The target is a glutaredoxin domain-containing protein from Bacteria candidate phyla.

Target sequence: MSKITIYSTATCGYCKMLKSYLQSKDIDYDEKHADQDQKLAEELYEKSGQLGVPFTIIEKEDGTVEKVLGFDRNKINSVLGIA

Starting nanobody, numbered sequentially along the chain: EVQLVESGGGLVQAGDSLRLSCTASGRSFSDFRTAWFRQAPGKEREFVSVIDLLLGRTDYADSVRGRFSISADSAKNTVYLQMNSLKPEDTAVYYCAVSETFLSFLPRSPEYYDHWGQGTQVTVSS

The predicted pose of the binder on its target:
Amino acid sequence: MSKITIYSTATCGYCKMLKSYLQSKDIDYDEKHADQDQKLAEELYEKSGQLGVPFTIIEKEDGTVEKVLGFDRNKINSVLGIA
Amino acid sequence: EVQLVESGGGLVQAGDSLRLSCTASGRSFSDFRTAWFRQAPGKEREFVSVIDLLLGRTDYADSVRGRFSISADSAKNTVYLQMNSLKPEDTAVYYCAVSETFLSFLPRSPEYYDHWGQGTQVTVSS
Repeated sequence: MSKITIYSTATCGYCKMLKSYLQSKDIDYDEKHADQDQKLAEELYEKSGQLGVPFTIIEKEDGTVEKVLGFDRNKINSVLGIA
Repeated sequence: EVQLVESGGGLVQAGDSLRLSCTASGRSFSDFRTAWFRQAPGKEREFVSVIDLLLGRTDYADSVRGRFSISADSAKNTVYLQMNSLKPEDTAVYYCAVSETFLSFLPRSPEYYDHWGQGTQVTVSS
């Protein structure tokens, strides 16, 4: 089972759309609120090279780590095996 | 796969207006954030305007704000750039570009854009 982490902010429209999409597919995720914690904003920058959200890290059971910048339904589907 | 075709460029005088069109084939503009860039001779591509149809947001470079307007016609799968009060400094090849990456900010840098048209020349004489 994949572990999903989403970096987000409270005012991010595409973050809300991504969360709604995953919830509609009954997919669990953890959320890191980059607007509430400077260390999380620094973590976002270090891992993605920029401060825009959403930014999604997917850790698969086989140890593979995929990173998805922005709300990209097609890439999320491909990485997670959603038809 | 998406193909973008710009049209509407030409030679005009300072103070004139032009409307540029970017028509997409293969995919809908609702799948993208769409921007106009321009490139004058000897310069790098410069951001002009962007539209995000899903969230209903637009942005403009300071040099064109108040004079240019970006819009879309979903039925024709076309994005427009209305250019009013044109100046000689607006002379450039204008490019339509699209991004599949939907971020909290509207991207102004060319590296965020995945597909580009071939461009249409706009020349503004004094």

All structures and binding changes here are computational predictions, not laboratory measurements.

The first design carries L103H in the binder's CDR3, and its predicted affinity is lower than that of the starting parent. L103 rests against target G52, L69 and G70, whereas the histidine design cannot be placed reliably. This largely nonpolar patch may be a poor match for a polar ring.

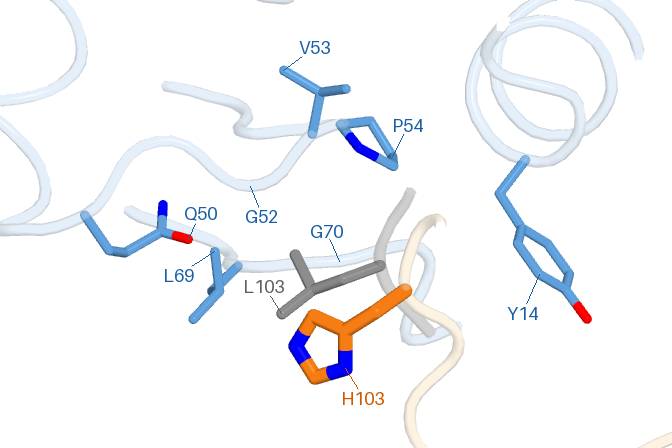
L103H near target G52, L69 and G70, with the old side chain in gray, the new one in orange and target residues in blue. Each close-up shows one of several predicted models, with close polar atoms joined by dashes; the text goes by what most predictions agree on, which may be fewer bonds.

Combining L55F in CDR2 with F102E, L103F and Y112L in CDR3 gives a design that underperforms in silico. In the parent, binder L55 touches target G13 and Y14, F102 lies against Y14 and F71, and Y112 grazes Q50. The mutant's binding mode is uncertain, and no single mutation can be blamed.

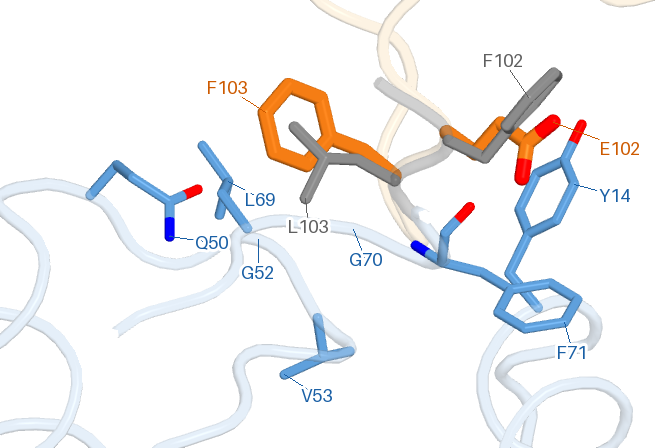
F102E and L103F with target Y14, G52, L69 and F71.

With R27K in CDR1 and E100P and F102K in CDR3, predicted affinity increases, and this design becomes the parent. Binder K102 keeps the phenylalanine's packing on target Y14 and F71 and its backbone hydrogen bond to F71, so lysine's long carbon chain can apparently stand in for a ring. R27 and E100 only brushed target N74 and F71, respectively, and their replacements make no lasting contact. The contacts do not reveal the source of the gain.

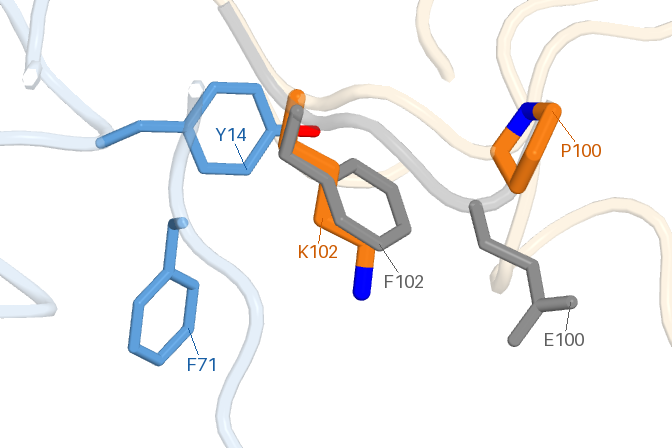
F102K and E100P with target Y14 and F71.

The S104E design is predicted to bind far more weakly. Binder S104 sits against target C12 and V53, pairs backbone to backbone with V53, and makes a further hydrogen bond to that residue's main chain. Glutamate leaves no reliable pose, perhaps because a long, charged side chain cannot settle so close to the target backbone.

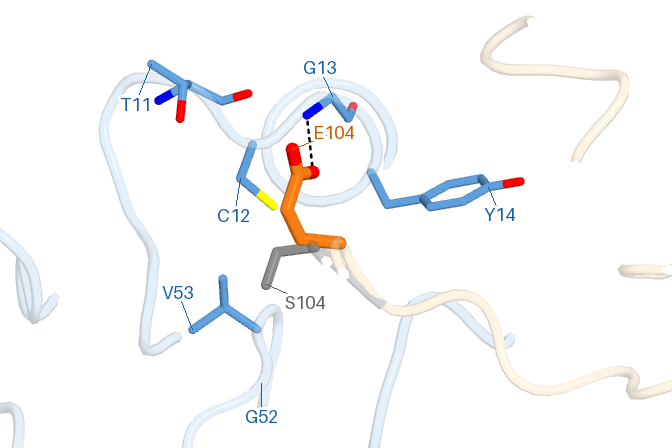
S104E with target C12, G13, Y14 and V53.

L55V lowers predicted affinity. Binder L55 spans G13 and Y14 in a target helix, while valine touches only Y14. The shorter side chain probably cannot reach the surface that glycine leaves open.

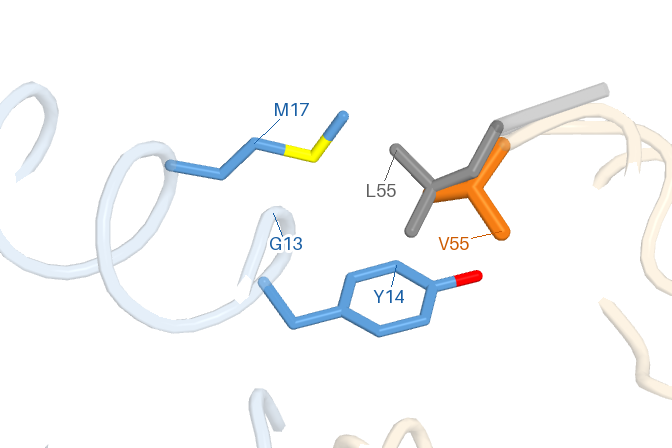
L55V with target G13, Y14 and M17.

Next door in CDR2, L54Y yields a design expected to be a weaker binder. Tyrosine packs against target Y14 and M17, as leucine does in the parent, but binder L55 loses its contact with target G13. The larger ring may push the loop out of position.

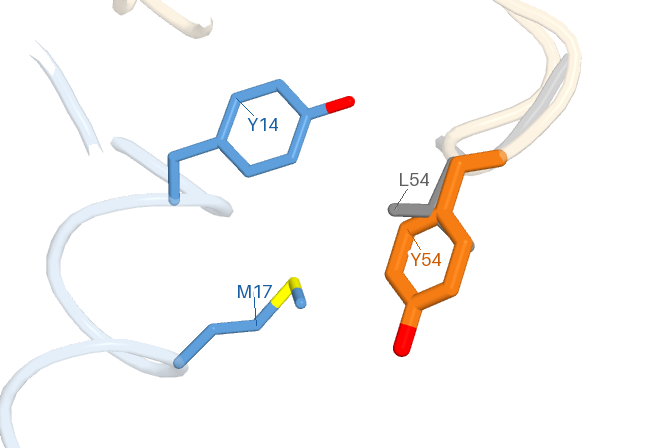
L54Y with target Y14 and M17.

The L54F design also underperforms the parent in silico. Again the ring keeps target Y14 and M17 while binder L55 comes away from G13. Since the pattern repeats without a hydroxyl group, aromatic bulk is the likelier cause.

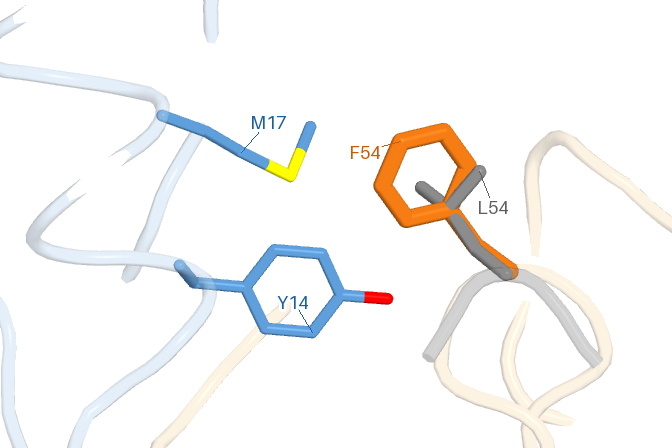
L54F with target Y14 and M17.

For L103F on its own, predicted affinity is much lower. The parent's leucine nestles among target G52, V53, L69 and G70, and the phenylalanine design finds no dependable placement. Together with histidine, this suggests that the site tolerates rigid rings poorly, even nonpolar ones.

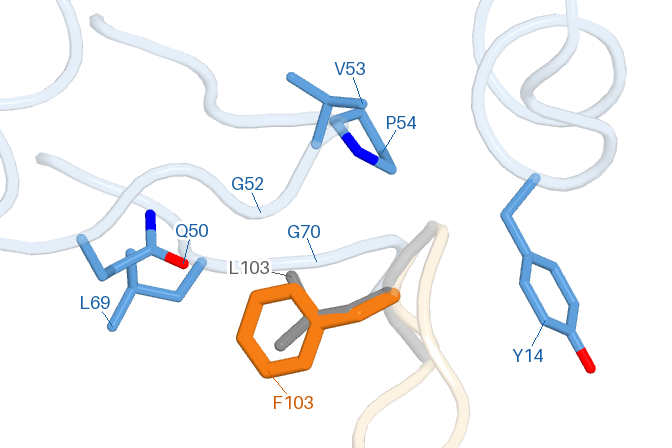
L103F with target G52, V53, L69 and G70.

A design with L55F, L103Q and F105Y is predicted to bind more weakly. Binder F55 adds target M17 to its contacts with G13 and Y14, but CDR3 loosens. Q103 merely skims the leucine's site and loses target L69, Y105 only grazes the G52 that F105 packed against, and K102 no longer packs on F71. Added polarity at 103 and 105 may be responsible, though neither mutation is isolated.

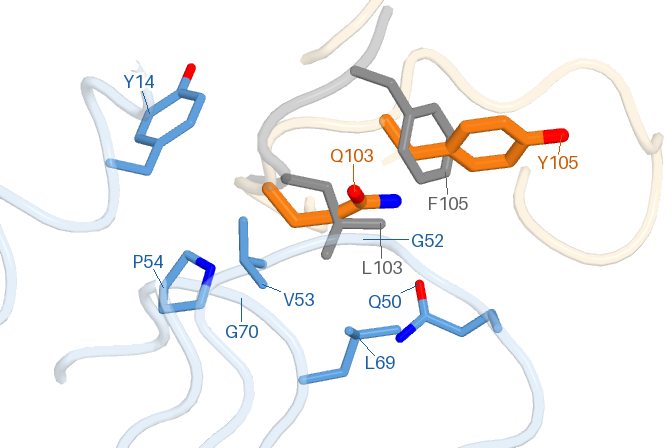
L103Q and F105Y with target Q50, G52, V53, L69 and G70.

S104N leaves predicted affinity essentially unchanged, and the parent keeps serine. Asparagine preserves the packing on target C12 and V53 and the hydrogen bonds to the V53 backbone. A compact, neutral polar residue seems to fit where glutamate does not.

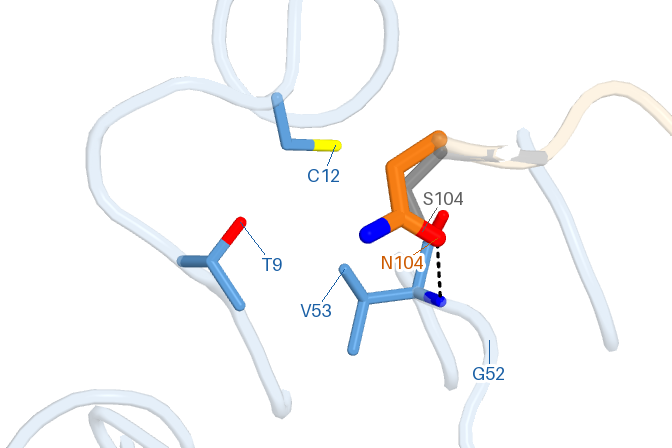
S104N with target T9, C12, G52 and V53.

Predicted affinity decreases sharply with L55E, T101S, L103F and F105G together. The parent's residues here cover target G13 and Y14, L69, and the loop around G52, whereas the mutant has no trustworthy pose. L103F is very damaging alone and could suffice, so little can be learned about the other mutations.

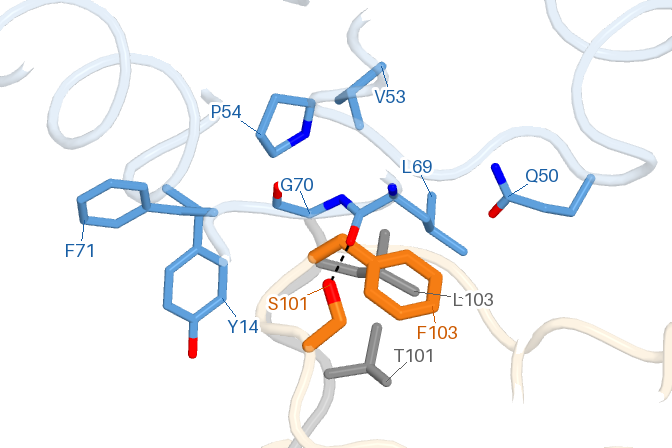
L103F and T101S with target V53, L69, G70 and F71.

The L103M design is expected to be a stronger binder and becomes the parent. Methionine touches the same target residues as leucine: G52, V53, L69 and G70. With the partners unchanged, one possible explanation is that a flexible, unbranched, nonpolar chain molds to this surface better than leucine or a ring does.

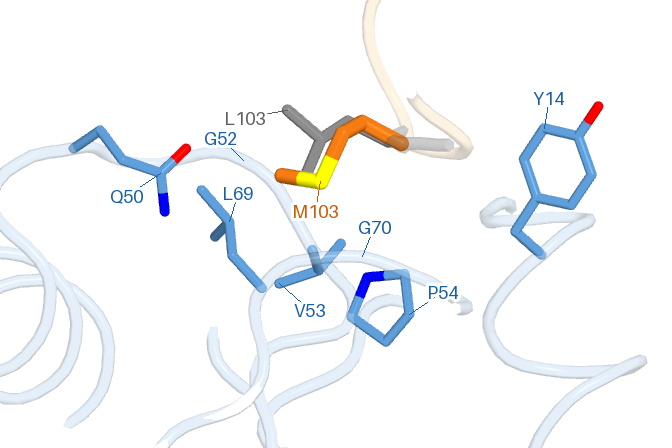
L103M with target G52, V53, L69 and G70.

Making the same exchange in CDR2, L55M, gives lower predicted affinity, so the parent retains leucine. Methionine still lies against target G13 and Y14, and the contacts do not account for the loss.

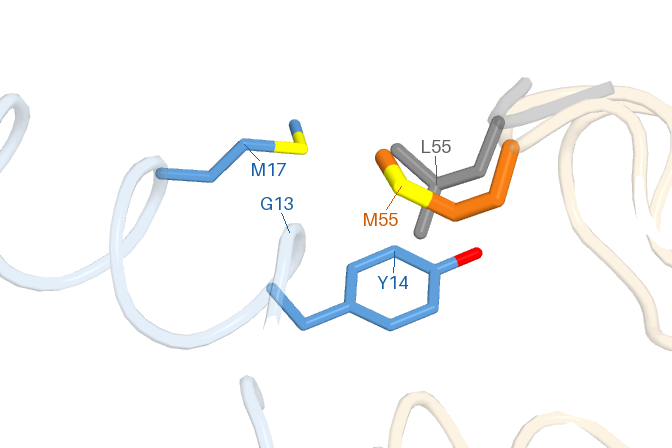
L55M with target G13, Y14 and M17.

The design combining R33L in CDR1 with L55M, T101I and F105V outperforms the parent in silico, and all four mutations are carried forward. Binder I101 packs against target L69, where T101 had no stable contact in this parent, while V105 keeps G52 and M55 keeps G13 and Y14. Binder P100 now meets target D72, and Y112 meets L69. In exchange, R33's hydrogen bond to target Y14 disappears, K102 stops packing on F71, and M103 leaves V53 and G70. Better nonpolar coverage of L69 may explain the gain, but no mutation can be credited individually, and L55M alone is unfavorable.

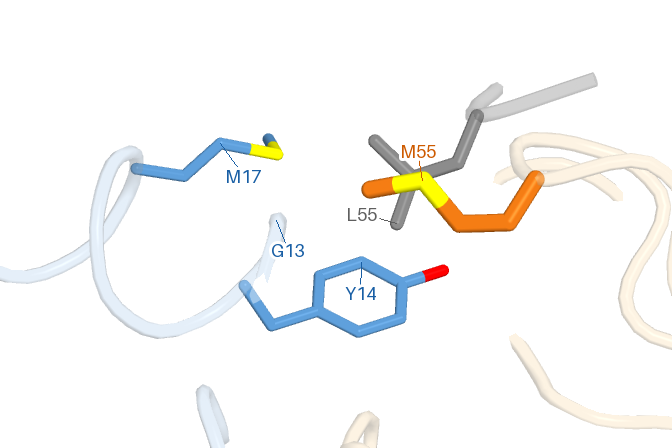
L55M with target G13, Y14 and M17.

With L54P, R57L and S104G, the design is expected to be a much weaker binder. In the parent, binder L54 covers target Y14 and M17, R57 brushes Y14, and S104 hydrogen bonds to V53. The mutant cannot be positioned with confidence. Proline may distort CDR2 and glycine may make CDR3 too flexible, but their effects cannot be separated.

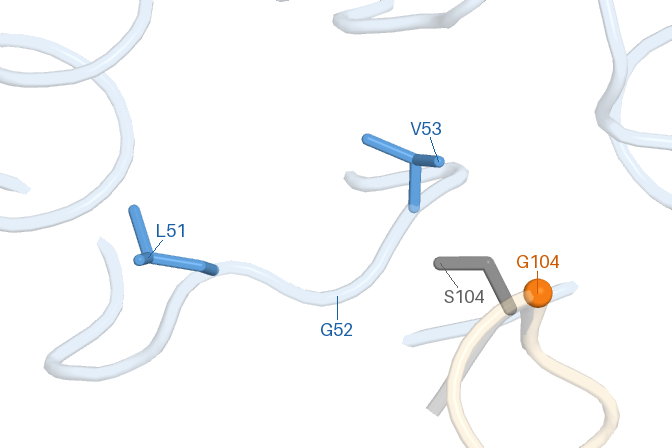
S104G with target L51, G52 and V53.

L54P together with V105I and Y112F decreases predicted affinity. Binder I105 still packs against target G52 and F112 against L69, but P54 loses M17 and only grazes Y14. That lost packing makes proline the likeliest cause, although it is not tested alone.

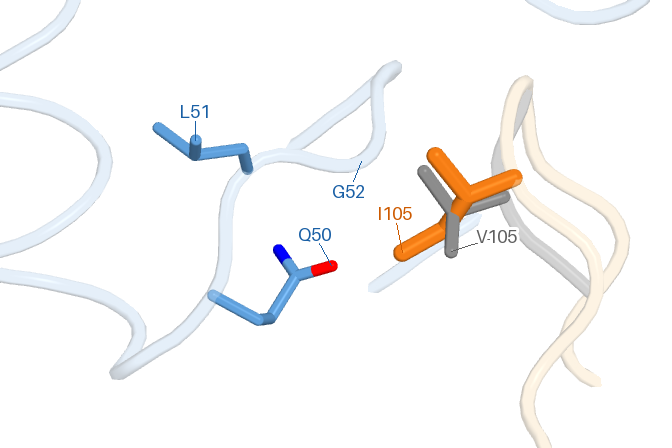
V105I with target Q50, L51 and G52.

The best design overall carries R27K, R33L, L55M, E100P, T101I, F102K, L103M and F105V. It has a confidently modelled interface and is predicted to bind far more tightly than the starting nanobody.

Final sequence: EVQLVESGGGLVQAGDSLRLSCTASGKSFSDFLTAWFRQAPGKEREFVSVIDLLMGRTDYADSVRGRFSISADSAKNTVYLQMNSLKPEDTAVYYCAVSPIKMSVLPRSPEYYDHWGQGTQVTVSS

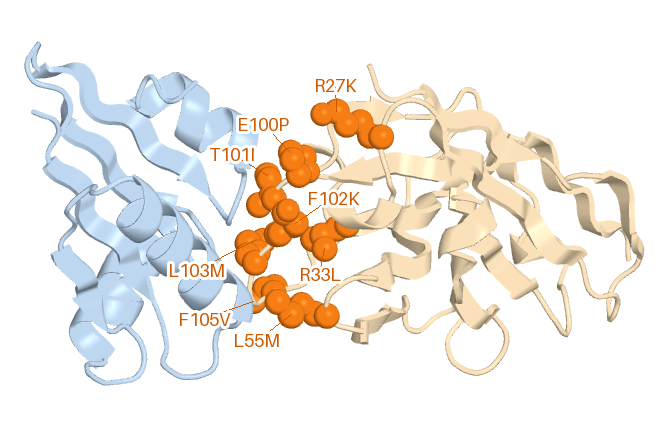
The whole final complex, with the target in pale blue, the binder in pale orange and the side chains that differ from the start as orange spheres.

Against this target, the predictions favor a binder that covers the helix around Y14 with CDR2 and lays CDR3 along V53, L69 and F71. In CDR2, D52 hydrogen bonds to target Y14, and leucine is the preferred residue at 54, where it packs on Y14 and M17. Position 55 favors a nonpolar chain that reaches target G13. Leucine beats both valine and methionine in direct comparisons, even though the best design has methionine.

In CDR3, the favored designs keep backbone hydrogen bonds from binder 102 to target F71 and from binder 104 to target V53. Lysine or phenylalanine at 102 can pack against Y14, while 104 suits a small, neutral polar residue such as serine or asparagine. Position 103 does best with flexible, nonpolar methionine, which finally rests on target Q50, G52 and L69. Binder I101 and Y112 on target L69, V105 on G52 and P100 on D72 complete the interface, though their individual value is untested.

The predictions argue against rings at binder positions 54 and 103, a shortened side chain at 55, and glutamate at 104. Proline at 54, glutamine at 103 and glycine at 104 also look unfavorable, with less certainty because they appear only alongside other mutations.